The target is a DUF7344 domain-containing protein from unclassified Candidatus Nanohaloarchaea.

Target sequence: MSLDDTLRLLADEKRRDMLYALEKSDSDSFTYSEVIDALREGGEEMEDYRERLRLEMSHVHLPKMEVNGVVDYDESSEVITYESNEEIRELLGFVEELD

Starting antibody Fv, with its heavy chain (HC) and light chain (LC) each numbered sequentially: VH: QVQLQESGPGLVKPSETLSLTCTVSGGSISISFYDWGWIRQPPGKGLEWIGSIGRFGVIYYNPSLKSRVTISVDTSKNQFSLKMNSMTAADTAVYYCARARFRYDEDTDELSSPSLDYWGQGTLVTVSS VL: QSALTQPPSVSGAPGQRVAISCTGSSANIGGGHDVHWYQQLPRTAPKLLIYGNDQRPSGVPDRFSGSQSGTSASLVITGLQPEDEADYFCQSFRNALTLSVFGTGTKVTVL

Here is the predicted structure of the unmutated complex.
């Protein structure tokens, strides 16, 4: 994966938040619900936000990560596997320092 | 070209469960920009969305039908299915499967509302004793 | 549940202009959700006619056009042809894109 591809993946706050959560997990395998739950969403006032987040994760963010080899999805088991790499870890660390 | 074909029984007894399958040909069901939907139309009446299923097992249901509807996918057969419990005469309708297409604009980060760009021919399901 | 409201029927002679309204609320069309339109010829499945308020799929003649304003949308057919005799349905969404809602349907009759 090129540096430009990595930077494009990290250009979205929700993708960065998800990658932080997946990197810190003891597991590399998740259901879709587990991925959404890792983002720590708010209460009932946030229902429209949570529905929008589910749409974006399934149609935009997870597909972008899959195309770049950051996640792998097994259709039969419905399991998402996180494929951590050094470039993502390093750039996430750098971005975190800028906050 | 993508084609969708409904299959299942045309007659269901009251209180029984309807089971329909949609077979997708000319394209993979496992494409992230497509959801796969069920729509019904009572004879001489309008269209009612039942629900849709997407990649990663994400499902959305019409709230008025949610308690008795299950939608599932079998990617190995390139098919998706509808089960509807507790059928009544009011459920007599033509049932369609359809592909729902999302468009994403990378410049604005906007995901479009899905349009139903391919439909099956429809199958009439009659609920009668 | 709450369908979008369309007139039950409209009619016109060949070559004329007809318009079909689709009236929603702030919960759907007025919430910034797109409107799609479908044509259903007699005893056939619906076909996508207009998407994203005003975009035509390949193969749809330019005499079909769509627009949206406020809580309503409109489909206009100019140069009405006998083959345009069909039912027309609008579609929009509630605040979340995942809850689809159809209009009540409009029968177009060509005189």
């Amino acid at each position: 994966m090129s540096l430009d591809d990595t930077l494009r993946l990290l250009a979205d706050e929700k993708r960065r938040d998800m990658l932080y959560a997946l990197e810190k997990s003891d597991s590399d395998s998740f259901t879709y619900s587990e991925v959404i739950d890792a983002l720590r969403e708010g209460g009932e006032e946030m229902e429209d936000y949570r529905e929008r987040l589910r749409l974006e994760m399934s149609h935009v963010h997870l597909p972008k990560m899959e195309v770049n080899g950051v996640v792998d999805y097994d259709e039969s088991s419905e399991v998402i596997t996180y494929e951590s790499n050094e470039e993502i870890r390093e750039l996430l660390g750098f971005v975190e320092e800028l906050d | 070209q993508v084609q969708l074909q409904e299959s299942g029984p045309g007659l269901v007894k009251p209180s029984e469960t309807l089971s329909l399958t949609c077979t997708v040909s000319g394209g993979s069901i496992s494409i992230s920009f497509y959801d796969w939907g069920w729509i019904r139309q009572p004879p001489g009446k309008g269209l009612e969305w039942i629900g849709s299923i997407g990649r990663f097992g994400v499902i959305y249901y019409n709230p008025s039908l949610k308690s008795r509807v299950t939608i599932s996918v079998d990617t190995s057969k390139n098919q998706f299915s509808l089960k509807m419990n507790s059928m009544t005469a009011a459920d007599t309708a033509v049932y369609y499967c359809a592909r729902a297409r999302f468009r994403y604009d990378e410049d604005t980060d906007e995901l479009s509302s899905p349009s139903l760009d391919y439909w099956g021919q429809g199958t009439l399901v009659t609920v009668s004793s | 549940q709450s369908a979008l409201t369309q007139p039950p029927s409209v009619s016109g002679a060949p070559g004329q202009r007809v318009a079909i309204s689709c009236t929603g609320s702030s919960a759907n069309i007025g919430g910034g959700h797109d409107v799609h339109w479908y044509q259903q010829l007699p005893r056939t499945a619906p076909k996508l006619l207009i998407y994203g308020n005003d975009q035509r799929p390949s193969g749809v003649p330019d005499r079909f056009s769509g627009s949206q304003s406020g809580t309503s949308a409109s489909l206009v057919i100019t140069g009405l042809q006998p083959e345009d005799e069909a039912d027309y349905f609008c579609q929009s969404f509630r605040n979340a894109l995942t809850l689809s809602v159809f209009g009540t349907g409009t029968k177009v009759t060509v005189l």

Nothing here has been assayed: every structure and every effect on binding is a model's prediction.

Round 1 changes HC Gly57 to Val and HC Tyr60 to Phe, both in CDR-H2. The pair is predicted to benefit binding and becomes the baseline, the design on which further mutations are made. Gly57 only grazes target Tyr73 and Glu78, whereas Val has a side chain to rest against Glu78. Tyr60 skims target Glu51, Arg54 and Leu55, while Phe settles against all three. Added nonpolar contact plausibly explains the gain, though neither mutation can be credited alone.

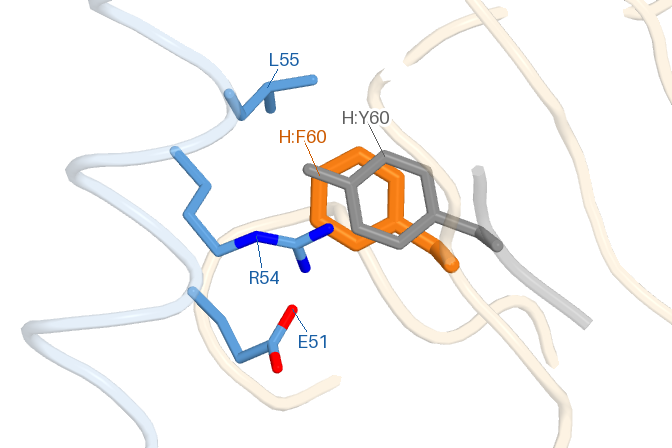
HC Tyr60 to Phe beside target Glu51, Arg54 and Leu55, with the old side chain gray, the new one orange and target residues blue. Only one of the repeated predictions is pictured each time, with dashes for its possible hydrogen bonds; the text counts only contacts that most of the models share.

Round 2 changes HC Ser30 to Asn in CDR-H1 and LC Leu97 to Tyr in CDR-L3. The modelled complex is about equally stable, so the baseline stays. Asn preserves the hydrogen bond that Ser makes to target Glu75. Tyr keeps Leu's contact with target Leu55 and adds Arg52, but two hydrogen bonds disappear elsewhere, perhaps offsetting the extra contact.

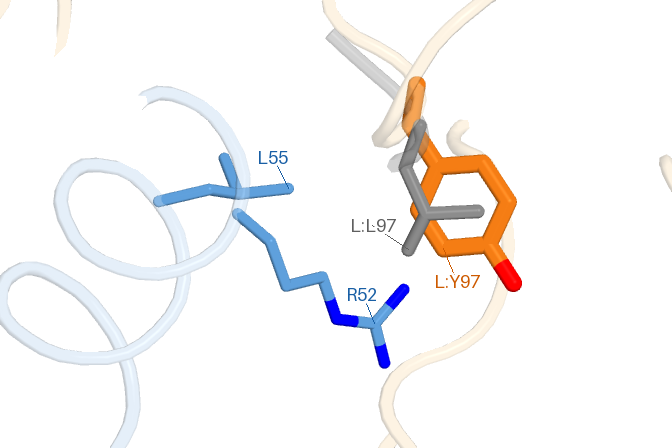
LC Leu97 to Tyr, with target Arg52 and Leu55.

Round 3 changes HC Phe56 to Met and, in CDR-L3, LC Thr98 to Asp. The binding prediction is a large loss, and both are dropped. Met reaches the same target residues as Phe (Tyr32, Ser58, Leu62 and Tyr73), but a flexible chain may fill that space less well than a flat ring. Thr98 lies against target Glu51 and Leu55. Asp gives up that packing and puts a negative charge near Glu51, where repulsion is likely.

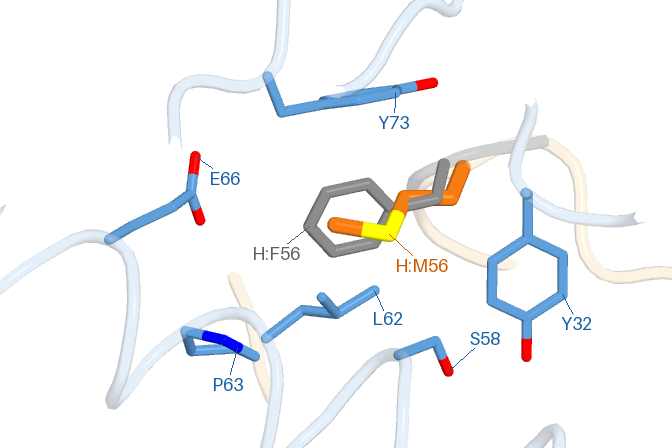
HC Phe56 to Met among target Tyr32, Ser58, Leu62, Pro63, Glu66 and Tyr73.

Round 4 changes HC Ser32 to Phe in CDR-H1 and HC Tyr104 to Ile in CDR-H3. Predicted association is on par with the baseline, which is retained. Phe covers target Pro63 and Glu66, where Ser only brushes His59 and Pro63. Ile keeps Tyr's contact with target Val60 but loses both the packing and the hydrogen bond to Lys64. The two effects may cancel.

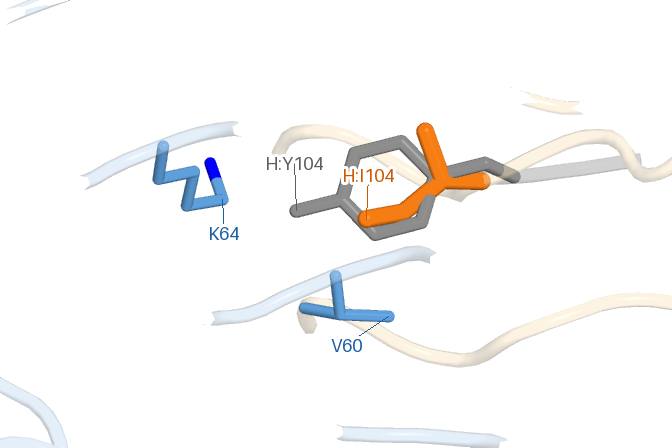
HC Tyr104 to Ile, with target Val60 and Lys64.

Round 5 changes HC Phe102 to Ile in CDR-H3 and LC Thr98 to Trp. The pair is predicted to harm binding and is discarded. Phe102 spans target Leu55 and His59, while Ile reaches only His59. Trp, despite its size, holds target Leu55 but loses Thr's contact with Glu51. Either the thinner packing or an awkwardly bulky ring could be responsible.

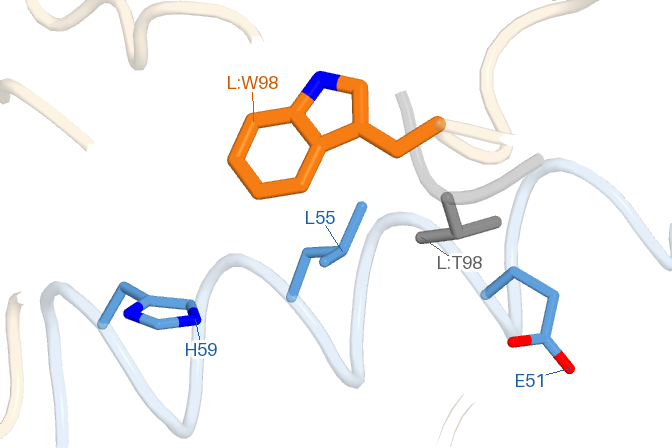
LC Thr98 to Trp near target Glu51, Leu55 and His59.

Round 6 changes HC Val58 to Ile in CDR-H2 and LC Thr98 to Arg. The computed complex is far less stable, and the baseline holds. Val58 touches target Tyr32, Arg54 and Ser58, and the larger Ile loses Arg54. Arg98 might seem a natural partner for target Glu51, yet it forms no salt bridge and keeps only Leu55. Asp, Trp and Arg at LC 98 have all appeared in losses, suggesting that small, neutral Thr fits best, although each came with another mutation.

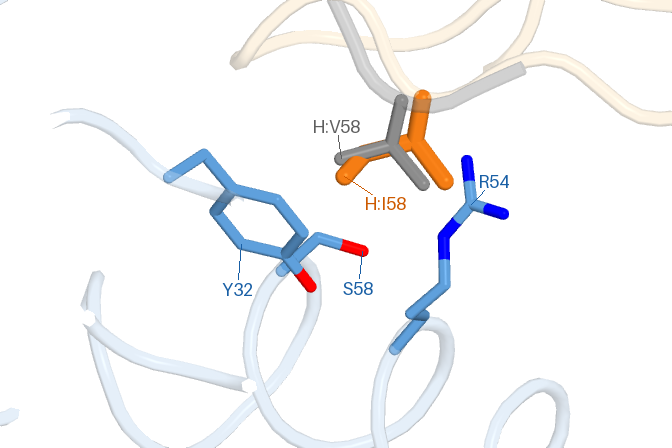
HC Val58 to Ile, with target Tyr32, Arg54 and Ser58.

Round 7 changes HC Phe56 to Tyr and LC Leu97 to Asp. The predicted effect on binding is a gain, and both mutations enter the baseline. Tyr keeps the ring's contacts with target Tyr32, Ser58, Leu62 and Tyr73, extends to Pro63 and Ile80, and hydrogen-bonds to Glu66. A hydroxyl suits a largely nonpolar site with a carboxylate at its edge. Asp97 gives up Leu's contact with target Leu55 and finds no lasting partner, so Tyr is the likelier source of the gain.

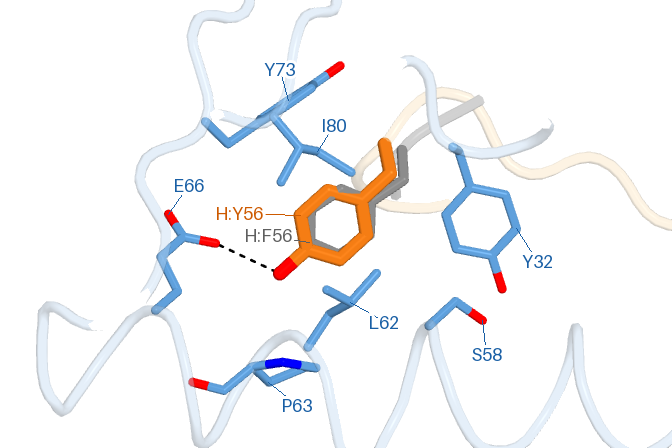
HC Phe56 to Tyr among target Tyr32, Ser58, Leu62, Pro63, Glu66, Tyr73 and Ile80.

Round 8 changes HC Ser30 to Arg and HC Val58 to Ile. Association is predicted to be strongly disfavored relative to the baseline, and neither is kept. Ser30 now only grazes target Glu75, and Arg forms a salt bridge with it. Ile, like Val, touches target Tyr32 and Ser58, but nearby HC Tyr56 loses its contact with Tyr32. Ile58 has now figured in two large losses with different partners, suggesting that its extra carbon crowds the site.

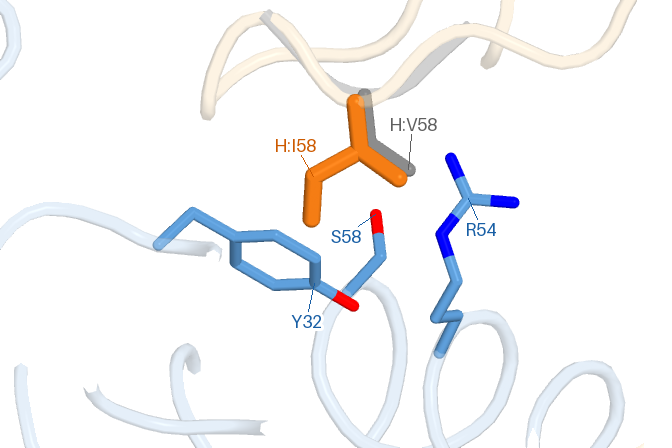
HC Val58 to Ile beside target Tyr32, Arg54 and Ser58.

Round 9 changes HC Tyr56 to Phe and HC Val58 to Leu. This is predicted to be harmful to binding, so the baseline stands. Phe retains all of Tyr's packing but cannot hydrogen-bond to target Glu66. Leu adds target Arg54 and Leu55 to Val's contacts, so touching more residues is not enough. The missing hydroxyl, the extra bulk at HC 58, or both may account for the loss.

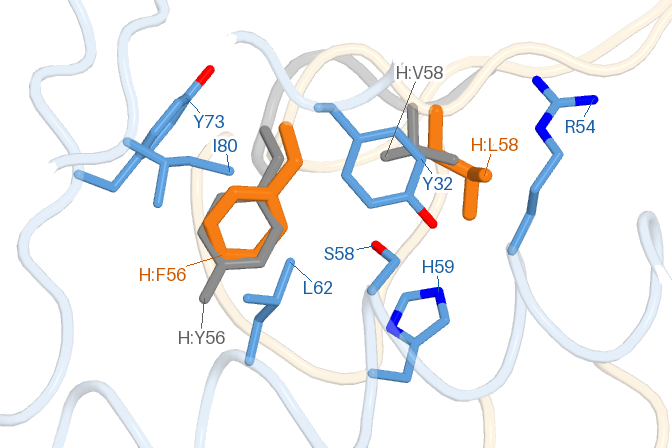
HC Tyr56 to Phe and HC Val58 to Leu, with target Tyr32, Arg54, Ser58, His59, Leu62, Tyr73 and Ile80.

Round 10 changes HC Tyr56 to Leu and HC Tyr104 to Arg. The modelled complex is much less stable, and both are set aside. Leu loses target Pro63 and Ile80 along with the hydrogen bond to Glu66. As with Met, removing the ring here accompanies a large loss. Arg104 keeps Tyr's contacts with target Val60 and Lys64 but brings a positive charge beside the lysine, whose salt bridge with HC Glu106 disappears.

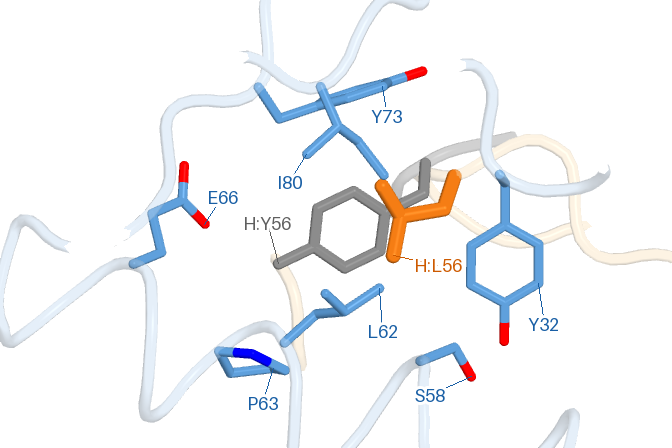
HC Tyr56 to Leu among target Tyr32, Ser58, Leu62, Pro63, Glu66, Tyr73 and Ile80.

Round 11 changes HC Arg101 to Ala in CDR-H3 and LC Ser100 to Ile in CDR-L3. The binding prediction is essentially unchanged, and so is the baseline. Neither position holds a stable contact with the target before or after, which probably explains why such different side chains are tolerated.

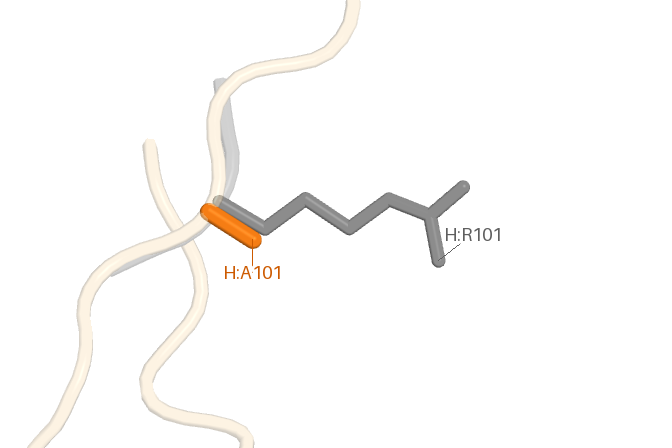
HC Arg101 to Ala, with no target residue close enough to show.

Round 12 changes LC Asn95 to Ser and LC Asp97 to Gly, both in CDR-L3. Computed association is level with the baseline, so neither is adopted. Asn95, Ser95 and Asp97 all lack a lasting target partner, and Gly97 merely brushes target Glu51. That Asp97 can go without evident cost supports HC Tyr56 as the useful mutation of round 7.

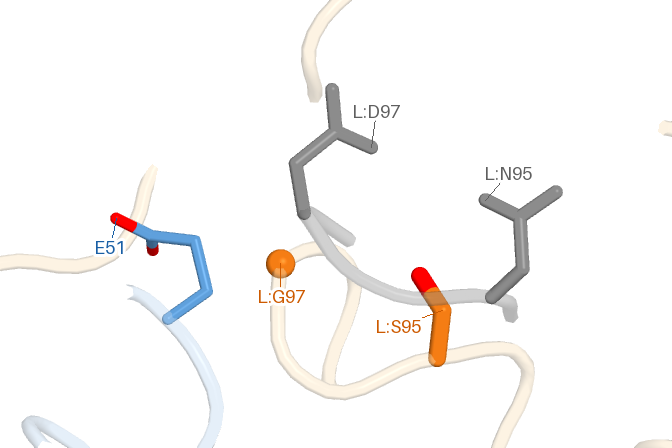
LC Asp97 to Gly and LC Asn95 to Ser, with target Glu51.

Round 13 changes LC Ala96 to Ser and LC Leu99 to Val in the same loop. The pair is predicted to be inconsequential for binding and is not kept. Position 96 trades a glancing contact with target Glu51 for one with Asp48. The shorter Val99 loses target Leu55, but LC Phe93 and LC Thr98 now meet that residue and may compensate.

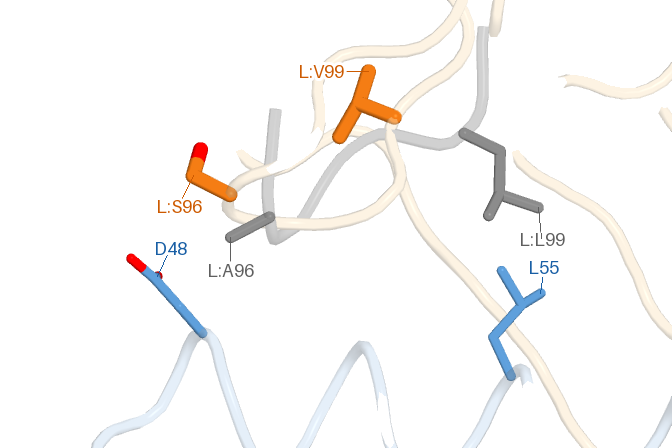
LC Ala96 to Ser and LC Leu99 to Val, with target Asp48 and Leu55.

Round 14 changes HC Phe102 to Leu and HC Asp109 to Lys, both in CDR-H3. The complex is predicted to be about as stable as before, and the baseline remains. Leu keeps target His59 but loses Leu55. Lys removes the like-charge pairing of Asp109 with target Asp12, yet only skims Ala11 and Asp12 without forming a salt bridge. The effects may offset each other, or both may be small.

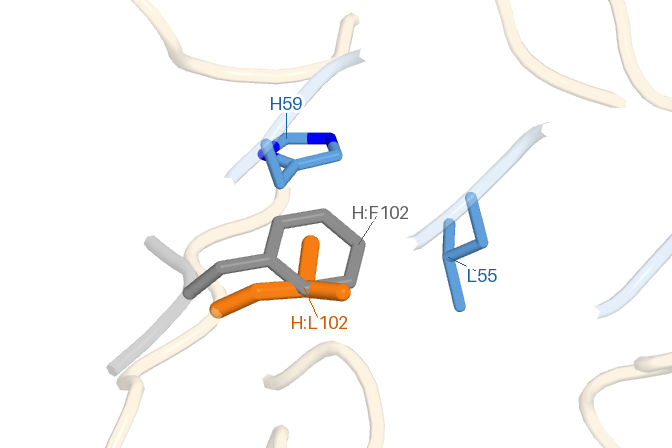
HC Phe102 to Leu, with target Leu55 and His59.

Round 15 changes HC Phe102 to Tyr and HC Asp109 to Glu. The computed verdict on binding is no real change, and neither is carried forward. Tyr preserves the ring's contacts with target Leu55 and His59, and its hydroxyl gains no hydrogen bond to the target. Glu leaves a negative charge near target Asp12, so the chemistry stays much the same.

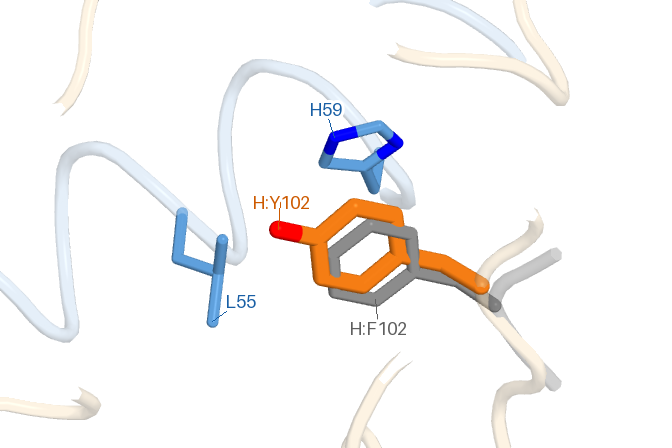
HC Phe102 to Tyr, with target Leu55 and His59.

Round 16 changes HC Asp35 to Leu in CDR-H1 and HC Leu111 to Met in CDR-H3. Predicted association is disfavored relative to the baseline, and both are dropped. Leu35 still touches target His59 but cannot make Asp's hydrogen bond to it. Met111 keeps target Leu55 while trading His59 for Glu56. Both mutations remove an interaction with the histidine, a plausible cause of the loss even though the backbone of HC Tyr34 gains a hydrogen bond to it.

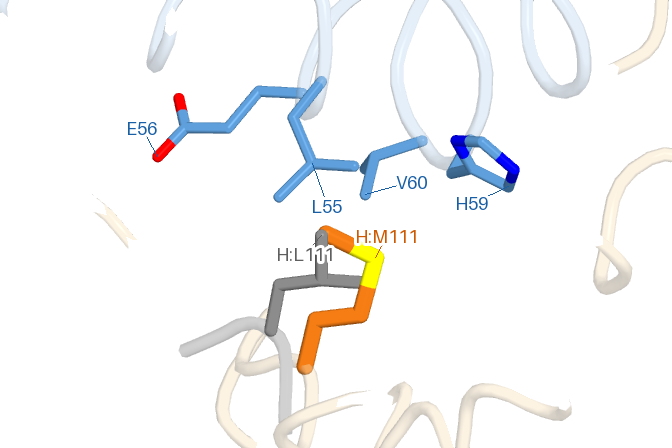
HC Leu111 to Met near target Leu55, Glu56, His59 and Val60.

The best design overall comes from round 7 and carries HC Phe56 to Tyr, HC Gly57 to Val, HC Tyr60 to Phe and LC Leu97 to Asp. It is predicted to bind far better than the start, with moderate confidence in the modelled interface.

Final sequence: VH: QVQLQESGPGLVKPSETLSLTCTVSGGSISISFYDWGWIRQPPGKGLEWIGSIGRYVVIFYNPSLKSRVTISVDTSKNQFSLKMNSMTAADTAVYYCARARFRYDEDTDELSSPSLDYWGQGTLVTVSS VL: QSALTQPPSVSGAPGQRVAISCTGSSANIGGGHDVHWYQQLPRTAPKLLIYGNDQRPSGVPDRFSGSQSGTSASLVITGLQPEDEADYFCQSFRNADTLSVFGTGTKVTVL

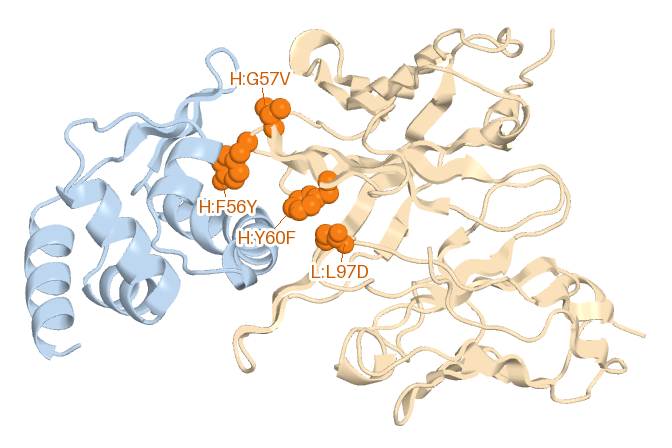
The whole final complex, with the target pale blue, the binder pale orange and side chains that differ from the start as orange spheres.

Against this target, the predictions favor an interface built around CDR-H2. HC 56 wants an aromatic ring, preferably Tyr, which lies among target Tyr32, Leu62, Pro63, Tyr73 and Ile80 and hydrogen-bonds to Glu66. Beside it, the favored design keeps HC Arg55 paired with target Glu66 and Glu75, compact Val at HC 57 and 58, and Phe at HC 60. It covers target Leu55 and His59 with hydrophobic side chains at HC 102 and 111, offers His59 a hydrogen bond from HC Asp35, and meets target Lys64 with HC Glu106. Much of CDR-L3 appears tolerant, as do HC 101 and 109.

The predictions argue against aliphatic side chains at HC 56, anything larger than Val at HC 58, charge or bulk at LC 98, and weakening the hold on target His59. Because every round pairs two mutations, these preferences are inferences, firmest where a position gives the same result with different partners.